# Design review: a nanobody against a Savagea YqgQ family protein

Target, a YqgQ family protein from Savagea: MYIKHELNEMYDVQQLLKQFNIFVYFGDQEADCILMQSELKDLFDSGMLEREDYIRAAAIVRQRLNLIKQEK

Starting nanobody (VHH): QVQLQESGGGLVQAGGSLRLSCAASGRTSGLRIMGWFRQAPGKEREFVTAIHLKVGITNYADSVKGRFTISRDNAKNTAYLQMNSLKPEDTAVYYCAGSEGLIGVDPDSMQYWGQGTQVTVSS

Computed backbone of the complex, before any changes:
Amino acid sequence: MYIKHELNEMYDVQQLLKQFNIFVYFGDQEADCILMQSELKDLFDSGMLEREDYIRAAAIVRQRLNLIKQEK
Amino acid sequence: QVQLQESGGGLVQAGGSLRLSCAASGRTSGLRIMGWFRQAPGKEREFVTAIHLKVGITNYADSVKGRFTISRDNAKNTAYLQMNSLKPEDTAVYYCAGSEGLIGVDPDSMQYWGQGTQVTVSS
């Protein structure tokens, strides 16, 4: 279905979403993270993304979002 | 595919308001973004605003913040642009645009375009 690779940082999550033709740059870092969370959940709920990969990718995006909110 | 049809353009005095509508038809289930761009004579097409249809997050160009509001009615596959406190500088052809997997705000992100509707703001 998709090529598995290590998920360690935001770039890896972006590359994962790219395999599904999903590219998020809505012009605001916080908005981008929220939208990425939504896309990842949709992929998981539809069965296109395995649970382990979803959990890791979601954690990476959540961590980034938390850092963005702390710096505001 | 997806077809976009704008309506609501016209002539209005400075300080006035207009509401634009964009109806999406066809295979709309994959549509994630709807938005508005505008192009004045002799200028490049510029971003005005966009909304993510599922999440409802919006982005506005600085020049329209506080004056324009984008909204959507997912049951009707329609996006709306409420334009208040209009200025002569807002005069342009307004284009509705939409995208599936390219969740961005630049013209190159948009996969579908309407025909445009003229908005003219007189001083």

The site spans a target loop, Asn21 to Gly27, and a helical surface formed by Ala31, Ile34, Leu35, Ser38, Glu39 and Asp42. The loop offers aromatic side chains and a backbone edge that pairs with the binder's CDR3. The helical surface offers a hydrophobic patch for CDR2, while its Glu39 and Asp42 form salt bridges with binder Arg32 and Lys54, respectively.

All structures and binding outcomes here are computational estimates, and none has been measured. Residues are numbered sequentially along each chain, not by an antibody scheme. Each step mutates the working design, meaning the best so far, and is judged against it.

## 1. Ile33Leu

Binder Ile33, in CDR1, rests against target Phe26. What Ile33Leu does to predicted binding is strengthen it, and the mutation joins the working design.

Leucine keeps the contact, and binder Ile103 now reaches Phe26 too. Moving the side chain's branch point probably lets the binder fit more closely around the ring without adding volume.

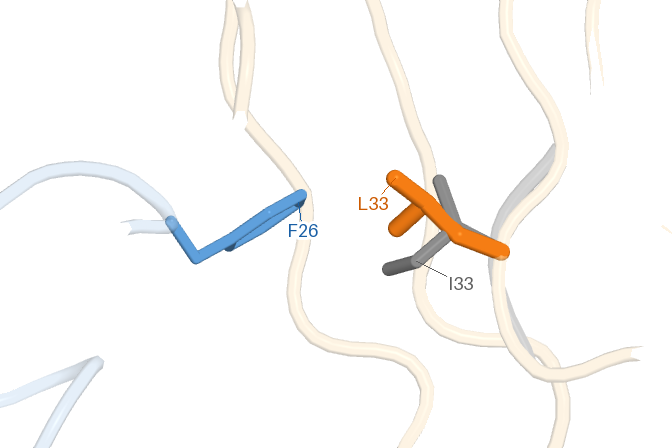
Ile33Leu is shown with the old side chain in gray, the new one in orange and target Phe26 in blue. In every panel, a dashed line is a polar contact in that particular model; a bond that most other predictions lack is treated as absent in the text.

## 2. Val105Leu

Binder Val105, in CDR3, also lies against target Phe26. The model's output for Val105Leu is impaired binding, so valine stays.

Leucine still meets Phe26, but binder Ile103 loses its new contact with the ring. In this setting, the longer side chain may compete with its neighbor for space.

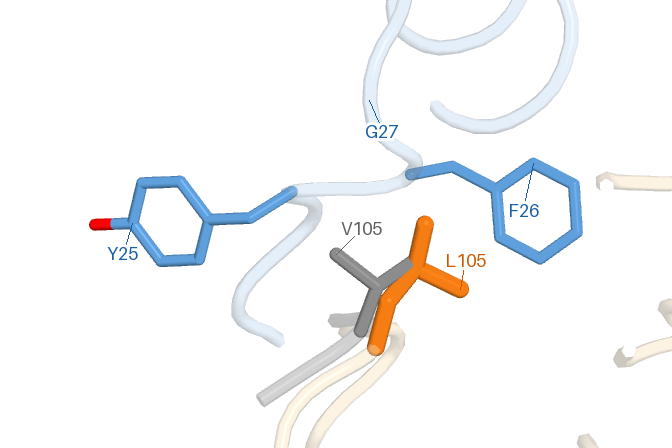
Val105Leu is shown beside target Tyr25, Phe26 and Gly27.

## 3. Leu102Tyr

Binder Leu102, in CDR3, sits against target Phe23. With Leu102Tyr in place, predicted binding is stronger than for the working design, and the mutation is carried forward.

Tyrosine only grazes target Phe23 and Tyr25. Binder Arg32 gains contact with target Ile22, while binder Val105 eases away from Phe26. The benefit may come from a shift in the surrounding loops, since the tyrosine's own contacts do not explain it.

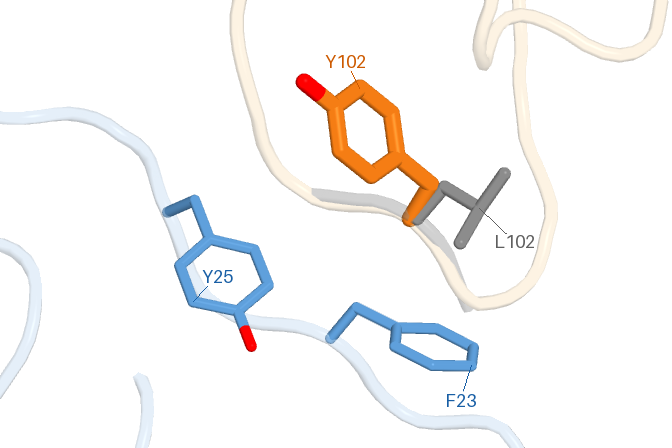
Leu102Tyr is shown with target Phe23 and Tyr25.

## 4. His52Tyr

Binder His52, in CDR2, contacts Leu35 on the target's helical surface. Once His52Tyr is made, the modeled interaction is severely undermined, and histidine is retained.

The tyrosine cannot be placed reliably. Its larger ring may not fit against the helix, but there is no dependable geometry to confirm this.

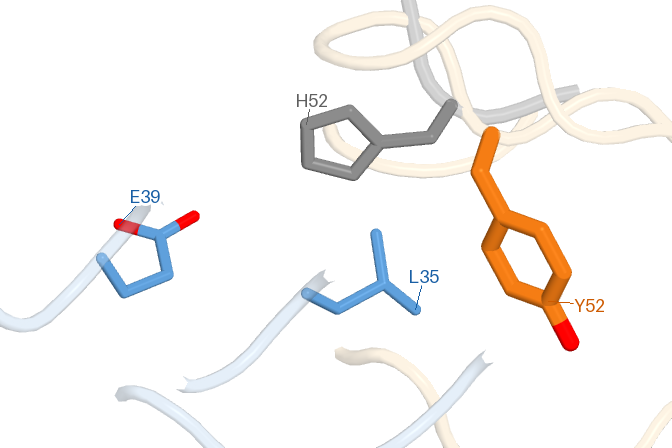
His52Tyr is shown near target Leu35 and Glu39.

## 5. Ile57Ser

Binder Ile57, in CDR2, bridges target Phe26 and the helical residues Ala31, Ile34 and Leu35. What is modeled here is Ile57Ser, and it appears to impair binding. Isoleucine stays.

Serine still touches Phe26 and Leu35 but no longer reaches Ala31 or Ile34. A small polar group probably leaves this hydrophobic patch poorly covered.

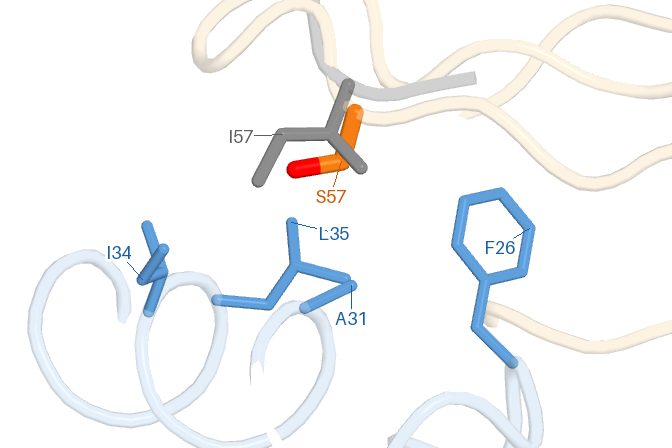
Ile57Ser is shown with target Phe26, Ala31, Ile34 and Leu35.

## 6. Gly104Ile

Binder Gly104, in CDR3, only skims target Tyr25 and Phe26. In short, the prediction for Gly104Ile is likely worse binding, so glycine remains.

Isoleucine settles against target Phe23 and Tyr25, and binder Tyr102 and Val105 close on Phe23 and Phe26, respectively. However, binder Arg32 loses target Ile22, binder Ile57 loses Leu35, and binder Ile103 loses a backbone hydrogen bond to Phe26. The added local packing seems to come at the expense of the wider fit.

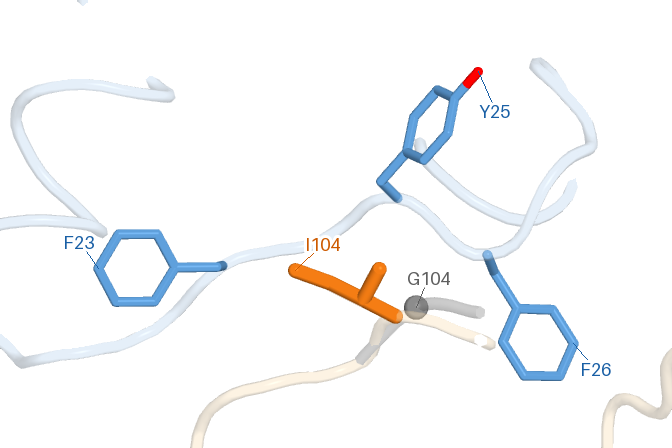
Gly104Ile is shown beside target Phe23, Tyr25 and Phe26.

## 7. Tyr102Thr

Binder Tyr102 lightly brushes target Phe23 and Tyr25. The predicted effect of Tyr102Thr is to weaken binding greatly, and tyrosine is kept.

Threonine lies against Phe23 and binder Val105 returns to Phe26, while binder Arg32 parts from target Ile22. This reverses the contact changes of step 3, suggesting that the arrangement of the loops matters more than direct contact with Phe23.

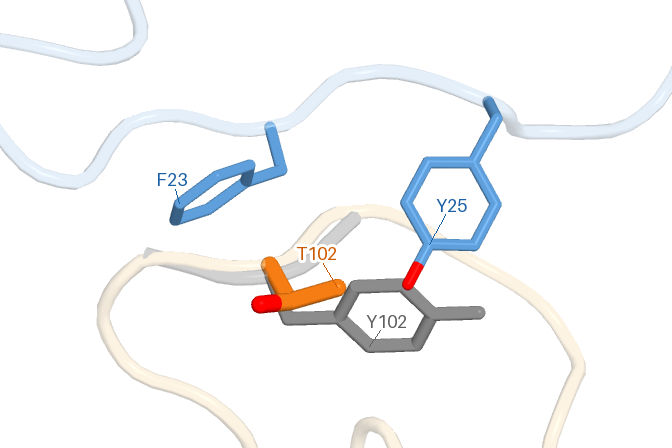
Tyr102Thr is shown with target Phe23 and Tyr25.

## 8. Leu33Asp

Binder Leu33 presses on the ring of target Phe26. For Leu33Asp, the model reports badly impaired binding, so leucine stays.

The aspartate's position is uncertain. A plausible cost is the removal of water from a charged group beside a nonpolar ring.

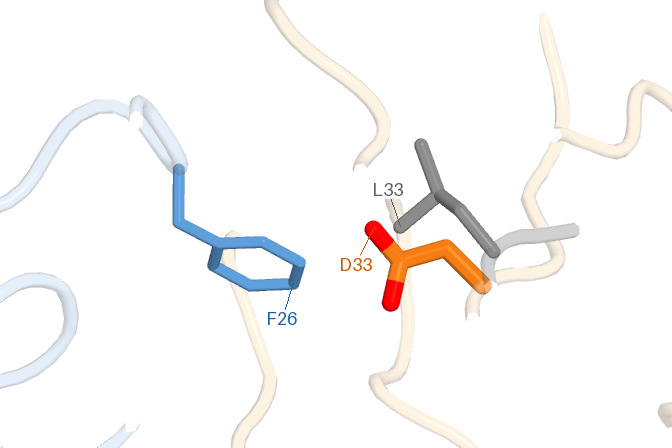
Leu33Asp is shown beside target Phe26.

## 9. Gly101Leu

Binder Gly101, in CDR3, shares a backbone hydrogen bond with target Phe23. With Gly101Leu in place, computed binding is far weaker than for the working design, which keeps glycine.

The hydrogen bond survives, leucine reaches target Asn21, and binder Tyr102 meets Phe23, but binder Arg32 loses Ile22. These changes hardly account for so large a drop. The loop may need glycine's small size or backbone freedom.

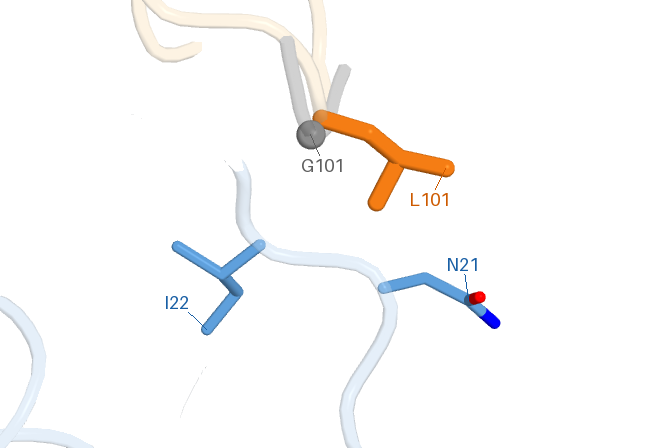
Gly101Leu is shown near target Asn21 and Ile22.

## 10. Val105Met

Binder Val105 now makes only glancing contact with target Tyr25 and Phe26. Once Val105Met is made, the predicted interaction is sharply weakened, and the mutation is dropped.

The model gives no trustworthy placement for methionine. Its long, flexible chain may suit this spot poorly, though the cause remains open.

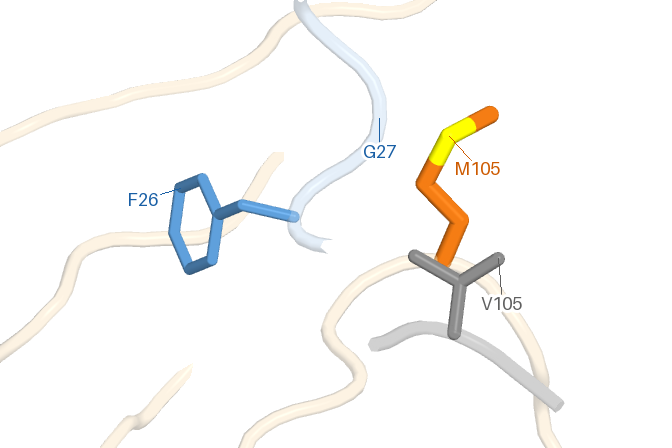
Val105Met is shown with target Phe26 and Gly27.

## 11. Arg32Tyr

Binder Arg32, in CDR1, lies along target Ile22 and Glu39 and forms a salt bridge with the latter. When Arg32Tyr is modeled, it appears to impair binding severely. Arginine is retained.

Where the tyrosine sits is unclear. A neutral ring cannot replace the charge pairing with Glu39, which probably contributes to the loss.

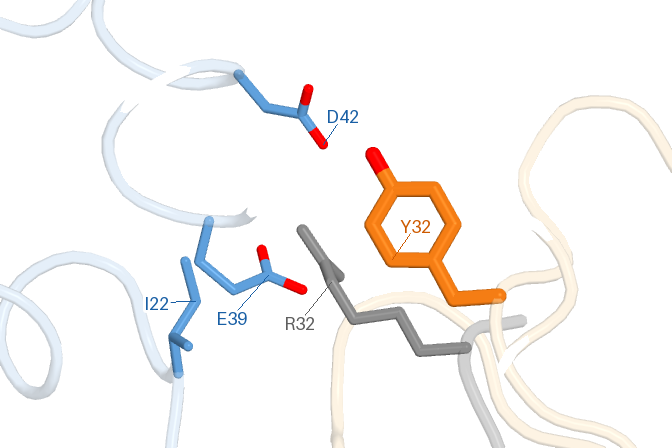
Arg32Tyr is shown with target Ile22, Glu39 and Asp42.

## 12. Leu33Trp

Binder Leu33 is part of the nonpolar cluster around target Phe26. The short version for Leu33Trp is that binding is expected to be much worse, so the working design is unchanged.

Tryptophan touches Phe26, but binder Ala50 and Ile103 no longer do. Binder Arg32 also loses target Ile22, although binder Tyr102 gains Tyr25. The bulky indole likely crowds its neighbors away from Phe26.

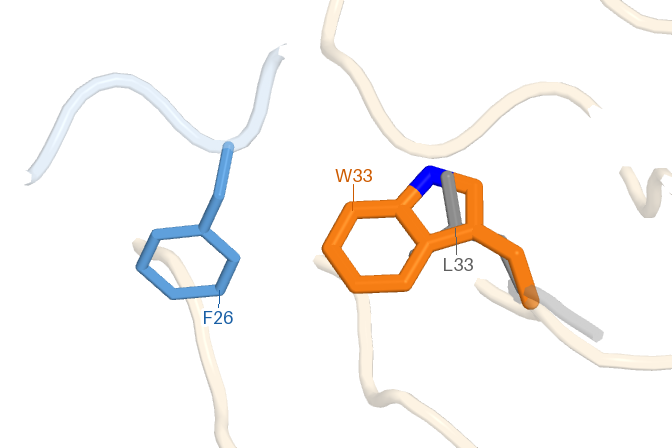
Leu33Trp is shown beside target Phe26.

## 13. Ile51Tyr

Binder Ile51, in CDR2, has only marginal contact with target Phe26. What Ile51Tyr does to modeled binding is weaken it, and isoleucine stays.

Tyrosine engages Phe26 no better, and binder Ile57 loses target Leu35. The effect is probably indirect, with the larger residue altering how CDR2 sits.

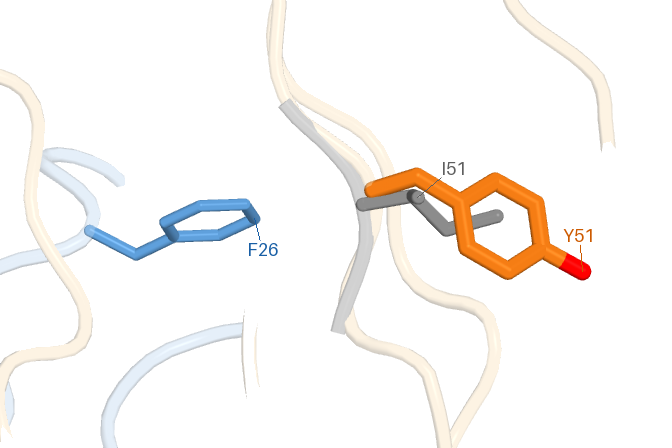
Ile51Tyr is shown with target Phe26.

## 14. Tyr102Ala

Binder Tyr102 sits at the fringe of target Phe23 and Tyr25. The model's output for Tyr102Ala is impaired binding, so tyrosine remains.

Alanine makes only faint contact with target Asn21, Phe23 and Tyr25, and binder Ser109 gains a hydrogen bond to Tyr25. Tyrosine may help shape CDR3 in a way that leucine, threonine and alanine do not, but the contacts leave this unresolved.

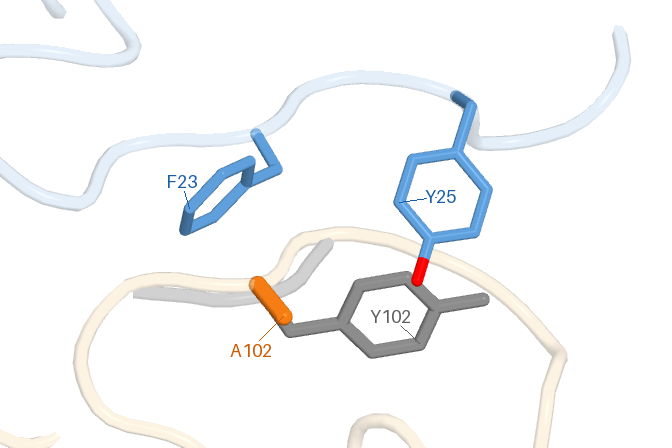
Tyr102Ala is shown near target Phe23 and Tyr25.

## 15. Leu33Ser

Binder Leu33 supplies CDR1's contact with target Phe26. With Leu33Ser in place, predicted binding is much weaker than for the working design, and leucine is kept.

Serine holds no consistent contact with the target, although binder Tyr102 now leans on Tyr25. Together with the other variants at position 33, this suggests a need for a nonpolar side chain of moderate size.

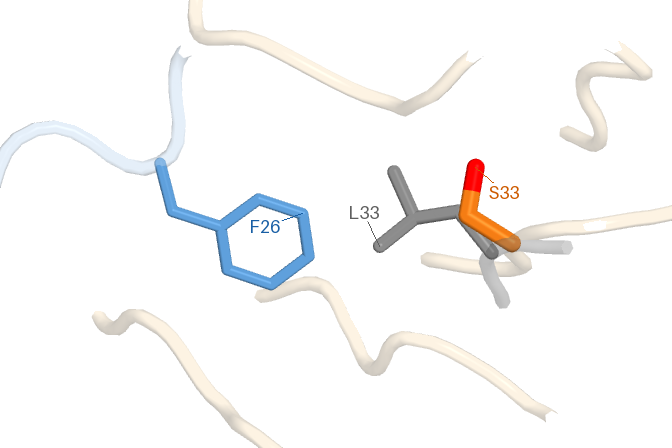
Leu33Ser is shown beside target Phe26.

## 16. Val105Leu

Binder Val105 only grazes target Tyr25 and Phe26 in the working design, which now carries Tyr102. Once Val105Leu is made, the predicted interaction is strengthened, and the mutation is adopted.

Leucine rests against Phe26. Binder Ile103 gives up its backbone hydrogen bond to that residue but, unlike in step 2, stays packed against it. The backgrounds of the two steps differ only at position 102, so Tyr102 probably opens room that leucine can fill.

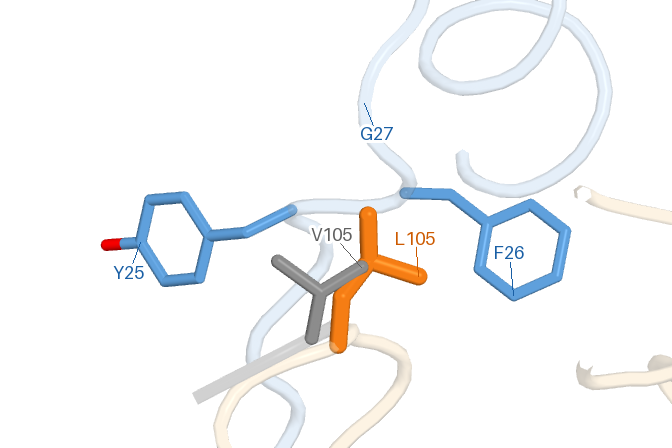
Val105Leu is shown with target Tyr25, Phe26 and Gly27.

## The resulting design

The best design overall carries Ile33Leu, Leu102Tyr and Val105Leu, and is predicted to bind far better than the starting nanobody. Its interface is modeled with confidence.

Final sequence: QVQLQESGGGLVQAGGSLRLSCAASGRTSGLRLMGWFRQAPGKEREFVTAIHLKVGITNYADSVKGRFTISRDNAKNTAYLQMNSLKPEDTAVYYCAGSEGYIGLDPDSMQYWGQGTQVTVSS

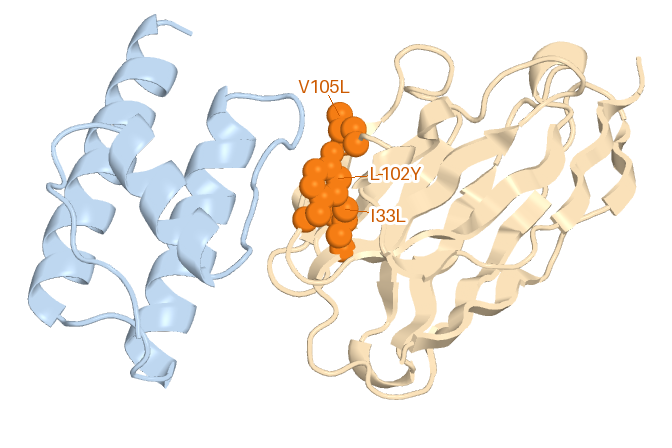
The whole final complex shows the target in pale blue and the binder in pale orange, with the side chains that differ from the start as orange spheres.

## What this target wants from a binder

The predictions favor a snug, mostly nonpolar enclosure for target Phe26, built from binder Leu33, Ala50, Ile57, Ile103 and Leu105, with Asn59 also bonding to the Phe26 backbone. Position 33 does best with leucine, while charged, small polar and very bulky replacements fare much worse. Position 105 favors leucine over valine when tyrosine occupies 102, so a rejected mutation can merit another test after a neighbor changes.

On the helical surface, the models favor hydrophobic cover from binder Ile57, with His52 and Val55 beside it on target Leu35. In the final model, His52 also forms a hydrogen bond with target Glu39. Positive side chains at binder positions 32 and 54 pair with Glu39 and Asp42, although Lys54 is untested by mutation.

Along the target loop, the favored designs pair the backbone of binder Gly101 with Phe23, and that of binder Ile103 with Phe23 and Tyr25. They keep glycine at 101 and 104, and tyrosine at 102 despite its light contact. The predictions argue against tyrosine at 32, 51 or 52, methionine at 105, and added bulk that gains local contact while loosening the rest of the interface.